The target is a conserved archaeal protein from Sulfolobaceae.

Target sequence: MSGLRVERLKRRGLRFLDNAKDDLKNGYYDIAIFHVEQAVQLYTKAVIFELFGKEYTIHGIRGLLSYLTKLLEENGYKELSRRIVEFTKENRDTLLGIEEAYISSRYEDIDFGRYEAESSVQTAESLIKLLDEIVDNVKLGKA

Starting antibody Fv, numbered sequentially along each chain: VH: QVQLVQSGAEVKKPGASVKVSCKAFGYISTKSYSHWVRQAPGQGLEWVGWISIQLGLTNYAQKFQGRVTMTRDTSISTAYMELSRLRSDDTAVYYCARDKEHYGAMAIWGQGTMVTVSS VL: DIQMTQSPSSVSASVGDRVTIACRASESIMFNVNWYQQRPGKAPQLLIYAADSLHSGVPSRFSGSGSGTDFTLTINSLQPEDFATYYCQQDIGVPYTFGGGTKLEIK

Computed backbone of the complex, before any changes:
């Protein structure tokens, strides 16, 4: 039941990432970044629910990641929390751009280029890998 | 170097509107946001909202929603804040500020514009 | 809205003293806190961004620390020009709320 919901959210997140890669190939850079935002949004929410049974409705990728760090620290995973904080600091520019693209998708005159779209896809891939590692470490460390 | 210069002080009656300008001199990235922050006499800082210079997108604090409008004119490097239906508790110094392109930290501030609302 | 609570509201100190000002967020904001100095009659000036990063031109006697909900601004060896009001501010989500301020006065 909850496992099926997590699986569905993760699959939808990964599908949005695949869509972003296709958009990038076709030169639809603004749409690619929008799909990146949706991918990260869904995947991070799925991980938060999988690990802690919590749902988070606040918009913004940095807000979701902040909430995940809080839950990790509260449950004794300080090293894993620090990895998210370091990722967020290192990728702040790209994460802000992804958040901007979500807001901007409601307006016509958006000027995102290939570099921004490529960086966004790369950052989303790295974040999803980090989230998967966090899930694995939490589950194995508890066992 | 980089400066933000605001329009002069204004005295208004309750129910009126005020429009404050903020002109940028020197280079500031168009990806930074123009923020508006106010400070009532003897009080702390209160965030009013921001406008994206590049895109014209806005976000306002809920208490100002419906009374504030932020615009910009990129051809003259100027941002504007208009506050309508003024009341006496809108009396404050209104600052414009530009954030660091990659952070919401307000690195560059205008000199402030005193808006006095009195009957 | 994320509330930022500063303490103390005022502090008296002497030139050469070390002063610490605290700021607490109502929910985790990671490192997304900024610190400002405001001298009387002047616009605020950025001191610290991203919790611990010193803004260009700010003296090294200023430092910031913290993560999550609890943050501090530290001023080592106070100078006469440091007597001002200090504000924290979060930048993780709109509205970008400020703390109530800490007035640093000469003893």
């Amino acid at each position: 039941m909850s496992g099926l919901r997590v699986e569905r959210l993760k699959r939808r997140g990964l599908r949005f990432l695949d869509n972003a890669k296709d958009d990038l190939k076709n030169g639809y850079y603004d749409i690619a970044i929008f799909h990146v935002e949706q991918a990260v949004q869904l995947y991070t929410k799925a991980v938060i629910f999988e690990l802690f049974g919590k749902e988070y409705t606040i918009h913004g990728i940095r807000g979701l990641l902040s909430y995940l760090t809080k839950l990790l620290e509260e449950n004794g995973y300080k090293e894993l929390s620090r990895r998210i904080v370091e990722f967020t600091k290192e990728n702040r520019d790209t994460l802000l751009g992804i958040e901007e693209a979500y807001i901007s998708s409601r307006y016509e005159d958006i000027d995102f280029g290939r570099y921004e779209a490529e960086s966004s896809v790369q950052t989303a891939e790295s974040l999803i890998k980090l989230l998967d590692e966090i899930v694995d470490n939490v589950k194995l460390g508890k066992a | 170097q980089v400066q933000l210069v605001q329009s002069g002080a204004e005295v208004k009656k309750p129910g009126a509107s005020v429009k404050v300008s903020c002109k940028a001199f020197g280079y500031i990235s168009t990806k930074s946001y123009s923020h508006w922050v106010r400070q009532a006499p003897g009080q702390g800082l209160e965030w009013v909202g921001w406008i994206s210079i590049q895109l014209g997108l806005t976000n306002y604090a809920q208490k100002f929603q419906g009374r504030v409008t932020m615009t910009r004119d990129t051809s003259i490097s100027t941002a504007y804040m208009e506050l309508s239906r003024l009341r006496s508790d809108d009396t404050a110094v209104y600052y414009c500020a530009r954030d660091k392109e990659h952070y919401g930290a307000m690195a560059i501030w205008g000199q402030g514009t005193m808006v006095t609302v009195s009957s | 809205d994320i509330q930022m609570t500063q303490s103390p509201s005022s502090v008296s100190a002497s030139v050469g003293d070390r002063v610490t000002i605290a700021c607490r967020a109502s929910e985790s904001i990671m490192f997304n806190v900024n610190w400002y100095q405001q001298r009387p009659g002047k616009a605020p000036q950025l001191l610290i961004y991203a919790a611990d990063s010193l803004h260009s031109g700010v003296p090294s006697r200023f430092s910031g620390s913290g993560s999550g909900t609890d943050f501090t601004l530290t001023i080592n060896s106070l100078q006469p020009e440091d007597f001002a009001t200090y504000y924290c501010q979060q930048d993780i989500g709109v509205p970008y709320t400020f703390g109530g301020g800490t007035k640093l006065e000469i003893k």

All structures and binding effects described here are predictions, not measurements.

## Trial 1: Light Asn32Trp

In predicted binding, the light Asn32Trp variant far outperforms the starting design. The start has no reliable modelled pose, so the contacts of Asn32 are unknown. Trp32, in CDR-L1, rests against target Arg62, Thr88, Arg92 and Leu96. Its broad indole ring suits both leucine and the long arginine side chains, and may anchor the loop. This variant becomes the baseline.

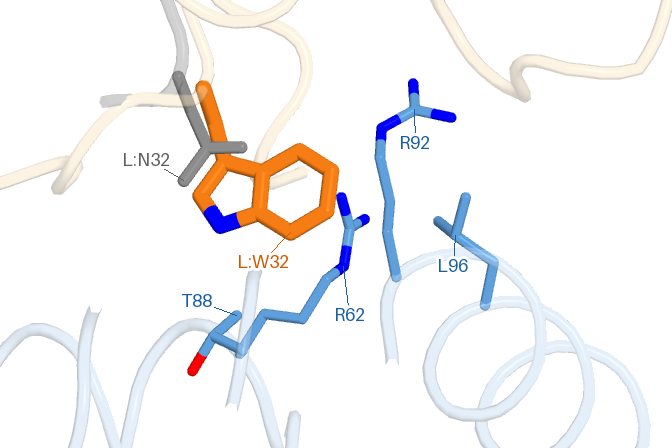
Light Asn32Trp, with the old side chain gray, the new one orange, and target Arg62, Thr88, Arg92 and Leu96 blue. In every panel, a dashed line is a polar contact in that particular model; the text goes by what most predictions agree on, which may be fewer bonds.

## Trial 2: Heavy Tyr103Arg/light Ile92Leu

With heavy Tyr103Arg/light Ile92Leu, the modelled complex seems much more tightly bound. In CDR-H3, Tyr103 lies against target Leu96, whereas Arg103 forms salt bridges with target Glu99 and Glu100 and contacts target Ile103. The two acids plausibly outweigh repulsion from nearby target Arg62.

In CDR-L3, Leu92 keeps isoleucine's packing and backbone hydrogen bond with that same arginine. Neither mutation can be credited separately, and both enter the baseline.

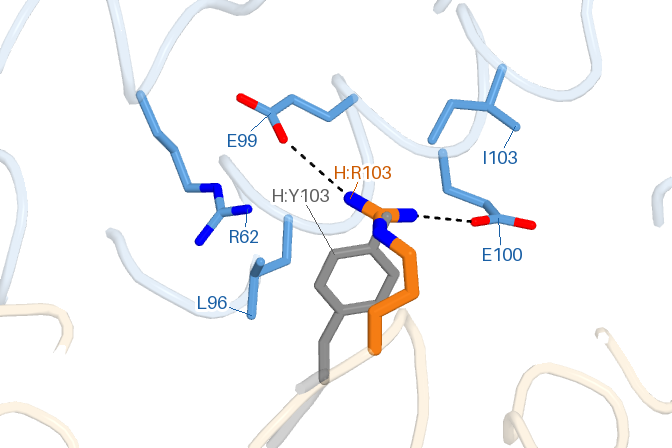
Heavy Tyr103Arg with target Arg62, Leu96, Glu99, Glu100 and Ile103.

## Trial 3: Light Leu92Tyr

Checked in silico, light Leu92Tyr looks like a major downgrade. Tyrosine preserves both interactions with target Arg62 and also reaches target Gly63, but heavy Arg103 loses contact with target Ile103. The larger ring may disturb neighboring packing, though the contacts hardly explain so large a drop. Leu92 stays.

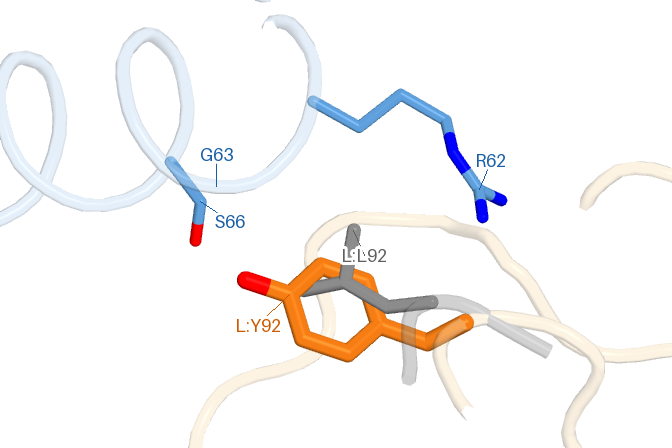
Light Leu92Tyr with target Arg62, Gly63 and Ser66.

## Trial 4: Light Ile29Thr/Trp32Val

Per the model, light Ile29Thr/Trp32Val probably impairs recognition of the target severely. Either residue at light 29 only grazes target Ser66. Val32, however, gives up tryptophan's broad packing and just brushes target Arg62 and Arg92.

Heavy Arg103 shifts from target Glu99 and Ile103 toward target Arg92 and Leu96, and light Asp91 gains a salt bridge with target Arg92. The missing ring is the likelier cause, although the pair does not isolate it. Neither mutation is kept.

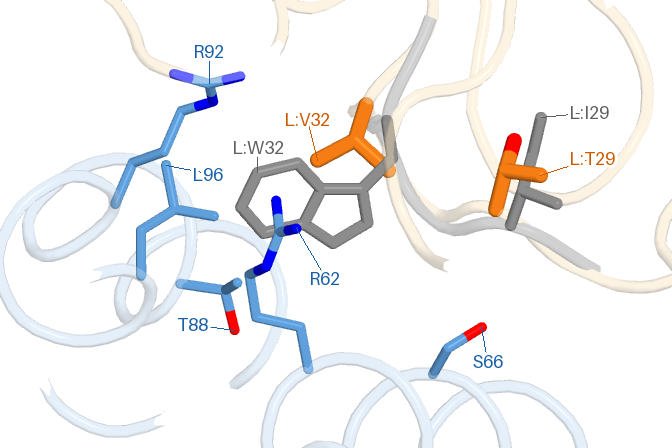
Light Ile29Thr/Trp32Val with target Arg62, Ser66, Thr88, Arg92 and Leu96.

## Trial 5: Light Leu92Gly

The light Leu92Gly variant is expected to bind far less tightly than the baseline. Glycine loses the packing and backbone hydrogen bond with target Arg62. Other contacts go too: light Ser28 with target Ser66, light Met30 with target Ile84, and heavy Arg103 with target Ile103. Since tyrosine also fares poorly, a medium aliphatic side chain seems to fit best, and Leu92 remains.

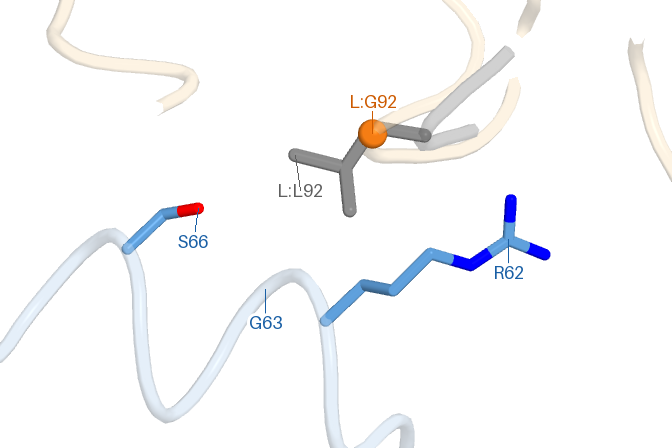
Light Leu92Gly with target Arg62, Gly63 and Ser66.

## Trial 6: Heavy His102Ala/light Trp32Ala

Compared with the baseline, the binder carrying heavy His102Ala/light Trp32Ala shows a large loss of predicted affinity. Both original rings touch target Leu96, and neither alanine reaches it. Heavy Ala102 only skims target Arg92, as light Ala32 does target Arg62, while light Tyr49 comes away from target Arg92. Uncovering this patch probably explains the loss, with each mutation's share unknown. The baseline is unchanged.

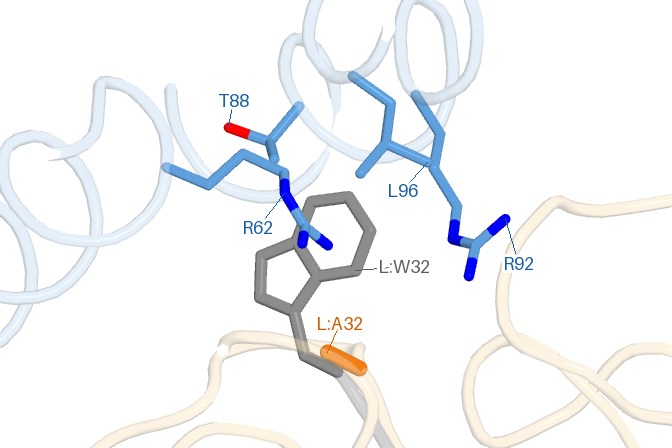
Light Trp32Ala with target Arg62, Thr88, Arg92 and Leu96.

## Trial 7: Light Met30Val

In computed binding, the light Met30Val variant falls far short of the baseline. Met30, in CDR-L1, nestles among the target's helical residues Leu65, Ser66, Ile84, Val85 and Thr88. Valine retains only Ser66 and Val85 of these, and heavy Arg103 loses target Ile103. Hydrophobicity alone seems insufficient without methionine's flexible reach, so Met30 is retained.

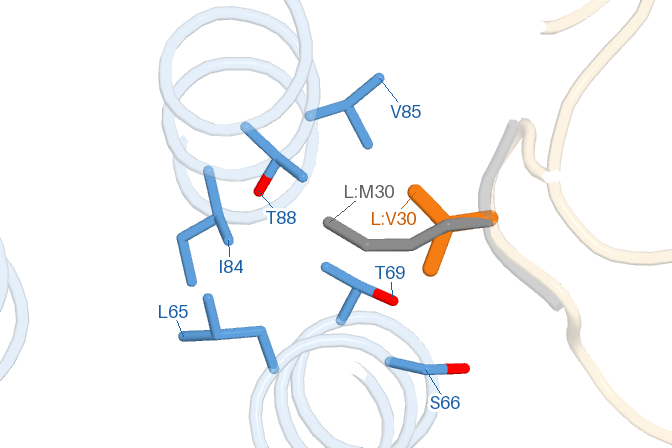
Light Met30Val with target Leu65, Ser66, Ile84, Val85 and Thr88.

## Trial 8: Light Met30Asn

With light Met30Asn, the predicted complex seems much more loosely bound. Asparagine stays against target Ser66 and adds a backbone hydrogen bond to it, but abandons methionine's other partners. A short polar amide is probably a poor match for this largely nonpolar patch. The baseline stands.

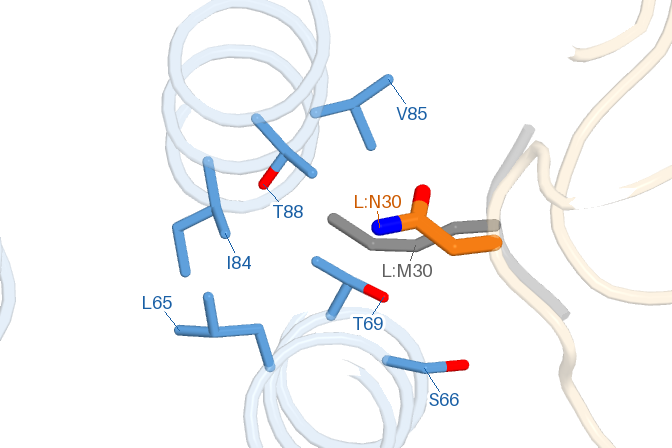
Light Met30Asn with target Leu65, Ser66, Ile84, Val85 and Thr88.

## Trial 9: Light Phe31Val

In silico, light Phe31Val looks like a wash. In CDR-L1, Phe31 leans on target Thr88 and Lys89. Valine keeps only the lysine, and light Met30 slips off target Ile84. The ring therefore appears dispensable, but with no gain the baseline keeps Phe31.

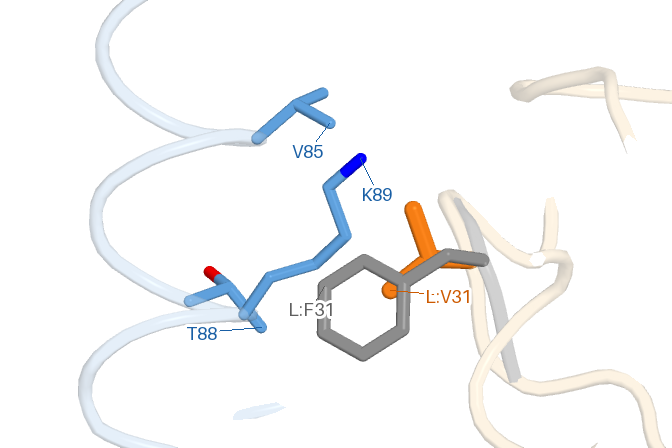
Light Phe31Val with target Val85, Thr88 and Lys89.

## Trial 10: Heavy Gly104Tyr/light Met30Tyr

The model suggests that heavy Gly104Tyr/light Met30Tyr greatly impairs recognition. In CDR-H3, Gly104 has no consistent target contact, and Tyr104 scarcely reaches target Arg92. The antibody adopts a different pose, with light Tyr30 against target Ser66, Tyr67 and Lys70 instead of methionine's nonpolar patch. Added bulk at either position could force that move. Both mutations are dropped.

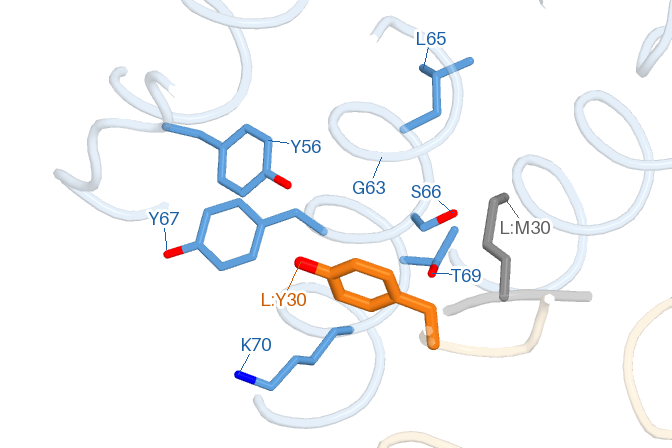
Light Met30Tyr with target Leu65, Ser66, Tyr67 and Lys70.

## Trial 11: Heavy Gln54His

The heavy Gln54His variant is predicted to bind about as well as the baseline. Gln54, in CDR-H2, hydrogen bonds to the backbone of Asp109 in a target loop, while histidine makes only glancing contact with target Asp109 and Ile110. That bond apparently contributes little, perhaps because water can replace it. Gln54 stays.

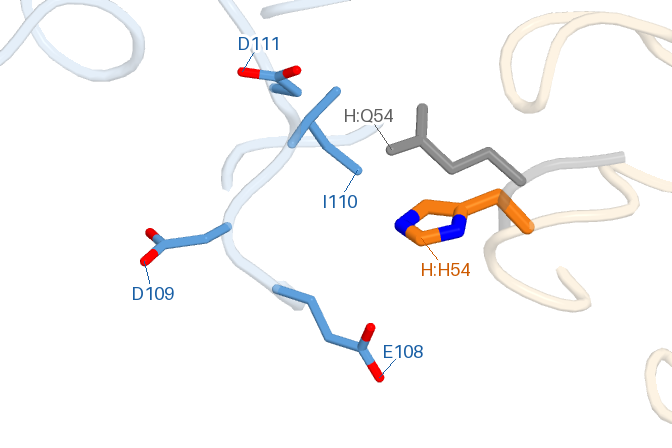
Heavy Gln54His with target Asp109, Ile110 and Asp111.

## Trial 12: Heavy Arg103Tyr/light Tyr49Phe

Relative to the baseline, heavy Arg103Tyr/light Tyr49Phe shows a loss of computed affinity. Restoring heavy Tyr103 trades the salt bridges to target Glu99 and Glu100 for contact with target Leu96. In the light framework, Phe49 lacks tyrosine's hydroxyl and no longer holds target Arg92. The result is consistent with useful charge pairing at heavy 103, but either mutation could contribute. Neither is carried forward.

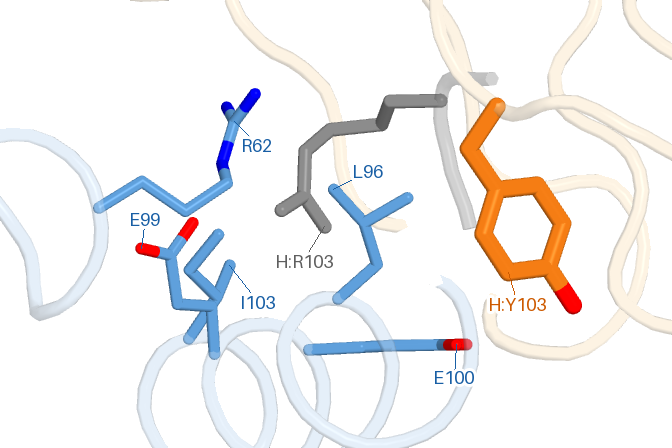
Heavy Arg103Tyr with target Arg62, Leu96, Glu99, Glu100 and Ile103.

## Trial 13: Light Gly93Ile

Evaluated computationally, light Gly93Ile looks like an upgrade. Gly93, in CDR-L3, makes no lasting target contact, and isoleucine only brushes target Tyr56. Heavy Glu101 also comes near the like charge of target Glu116. These contacts do not explain the gain, though replacing glycine may stiffen the loop. Ile93 joins the baseline.

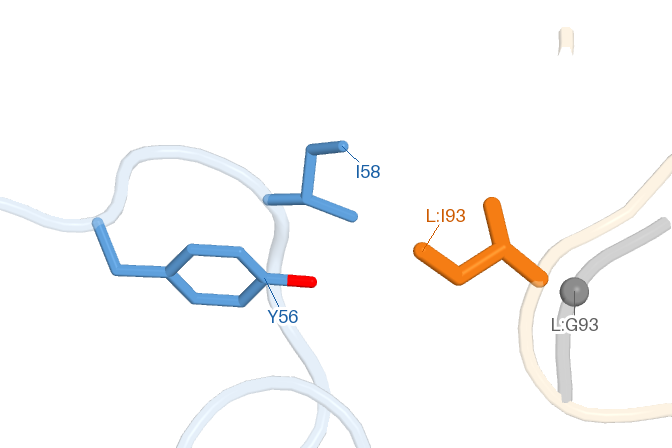
Light Gly93Ile with target Tyr56 and Ile58.

## Trial 14: Heavy Gln54Tyr/light Leu92Ile

According to the model, heavy Gln54Tyr/light Leu92Ile probably weakens recognition. In this baseline, heavy Gln54 hydrogen bonds to target Asp111; tyrosine instead lies against target Ile110. Light Ile92 still touches target Arg62 but loses the backbone hydrogen bond and the contact with target Gly63. Isoleucine makes that bond in the trial 1 design, so its loss seems to depend on context. Either mutation may be responsible, and neither is kept.

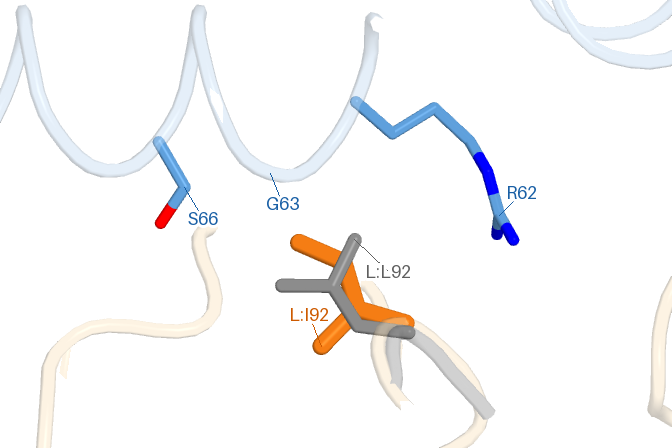
Light Leu92Ile with target Arg62, Gly63 and Ser66.

## What the predictions favor

The best design comes from trial 13 and carries heavy Tyr103Arg with light Asn32Trp/Ile92Leu/Gly93Ile. It has a confidently modelled interface and is predicted to bind far better than the start.

Final sequence: VH: QVQLVQSGAEVKKPGASVKVSCKAFGYISTKSYSHWVRQAPGQGLEWVGWISIQLGLTNYAQKFQGRVTMTRDTSISTAYMELSRLRSDDTAVYYCARDKEHRGAMAIWGQGTMVTVSS VL: DIQMTQSPSSVSASVGDRVTIACRASESIMFWVNWYQQRPGKAPQLLIYAADSLHSGVPSRFSGSGSGTDFTLTINSLQPEDFATYYCQQDLIVPYTFGGGTKLEIK

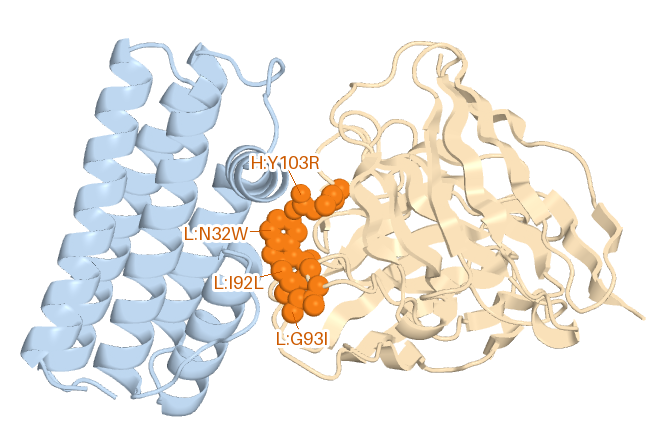
The final complex, with the target pale blue, the binder pale orange, and side chains that differ from the start as orange spheres.

Against the target's helices, the predictions favor a broad aromatic ring at light 32 and a long, flexible, nonpolar methionine at light 30. They prefer leucine at light 92, beside target Arg62, and isoleucine over glycine at light 93. A positive arginine at heavy 103 appears to suit target Glu99 and Glu100, though that evidence comes only from paired mutations.

Light 31 tolerates valine, and heavy 54 tolerates histidine. The predictions argue against short side chains at light 30 and against glycine or tyrosine at light 92. Paired mutations also caution against shrinking light 32, or placing tyrosines at light 30 and heavy 104 together.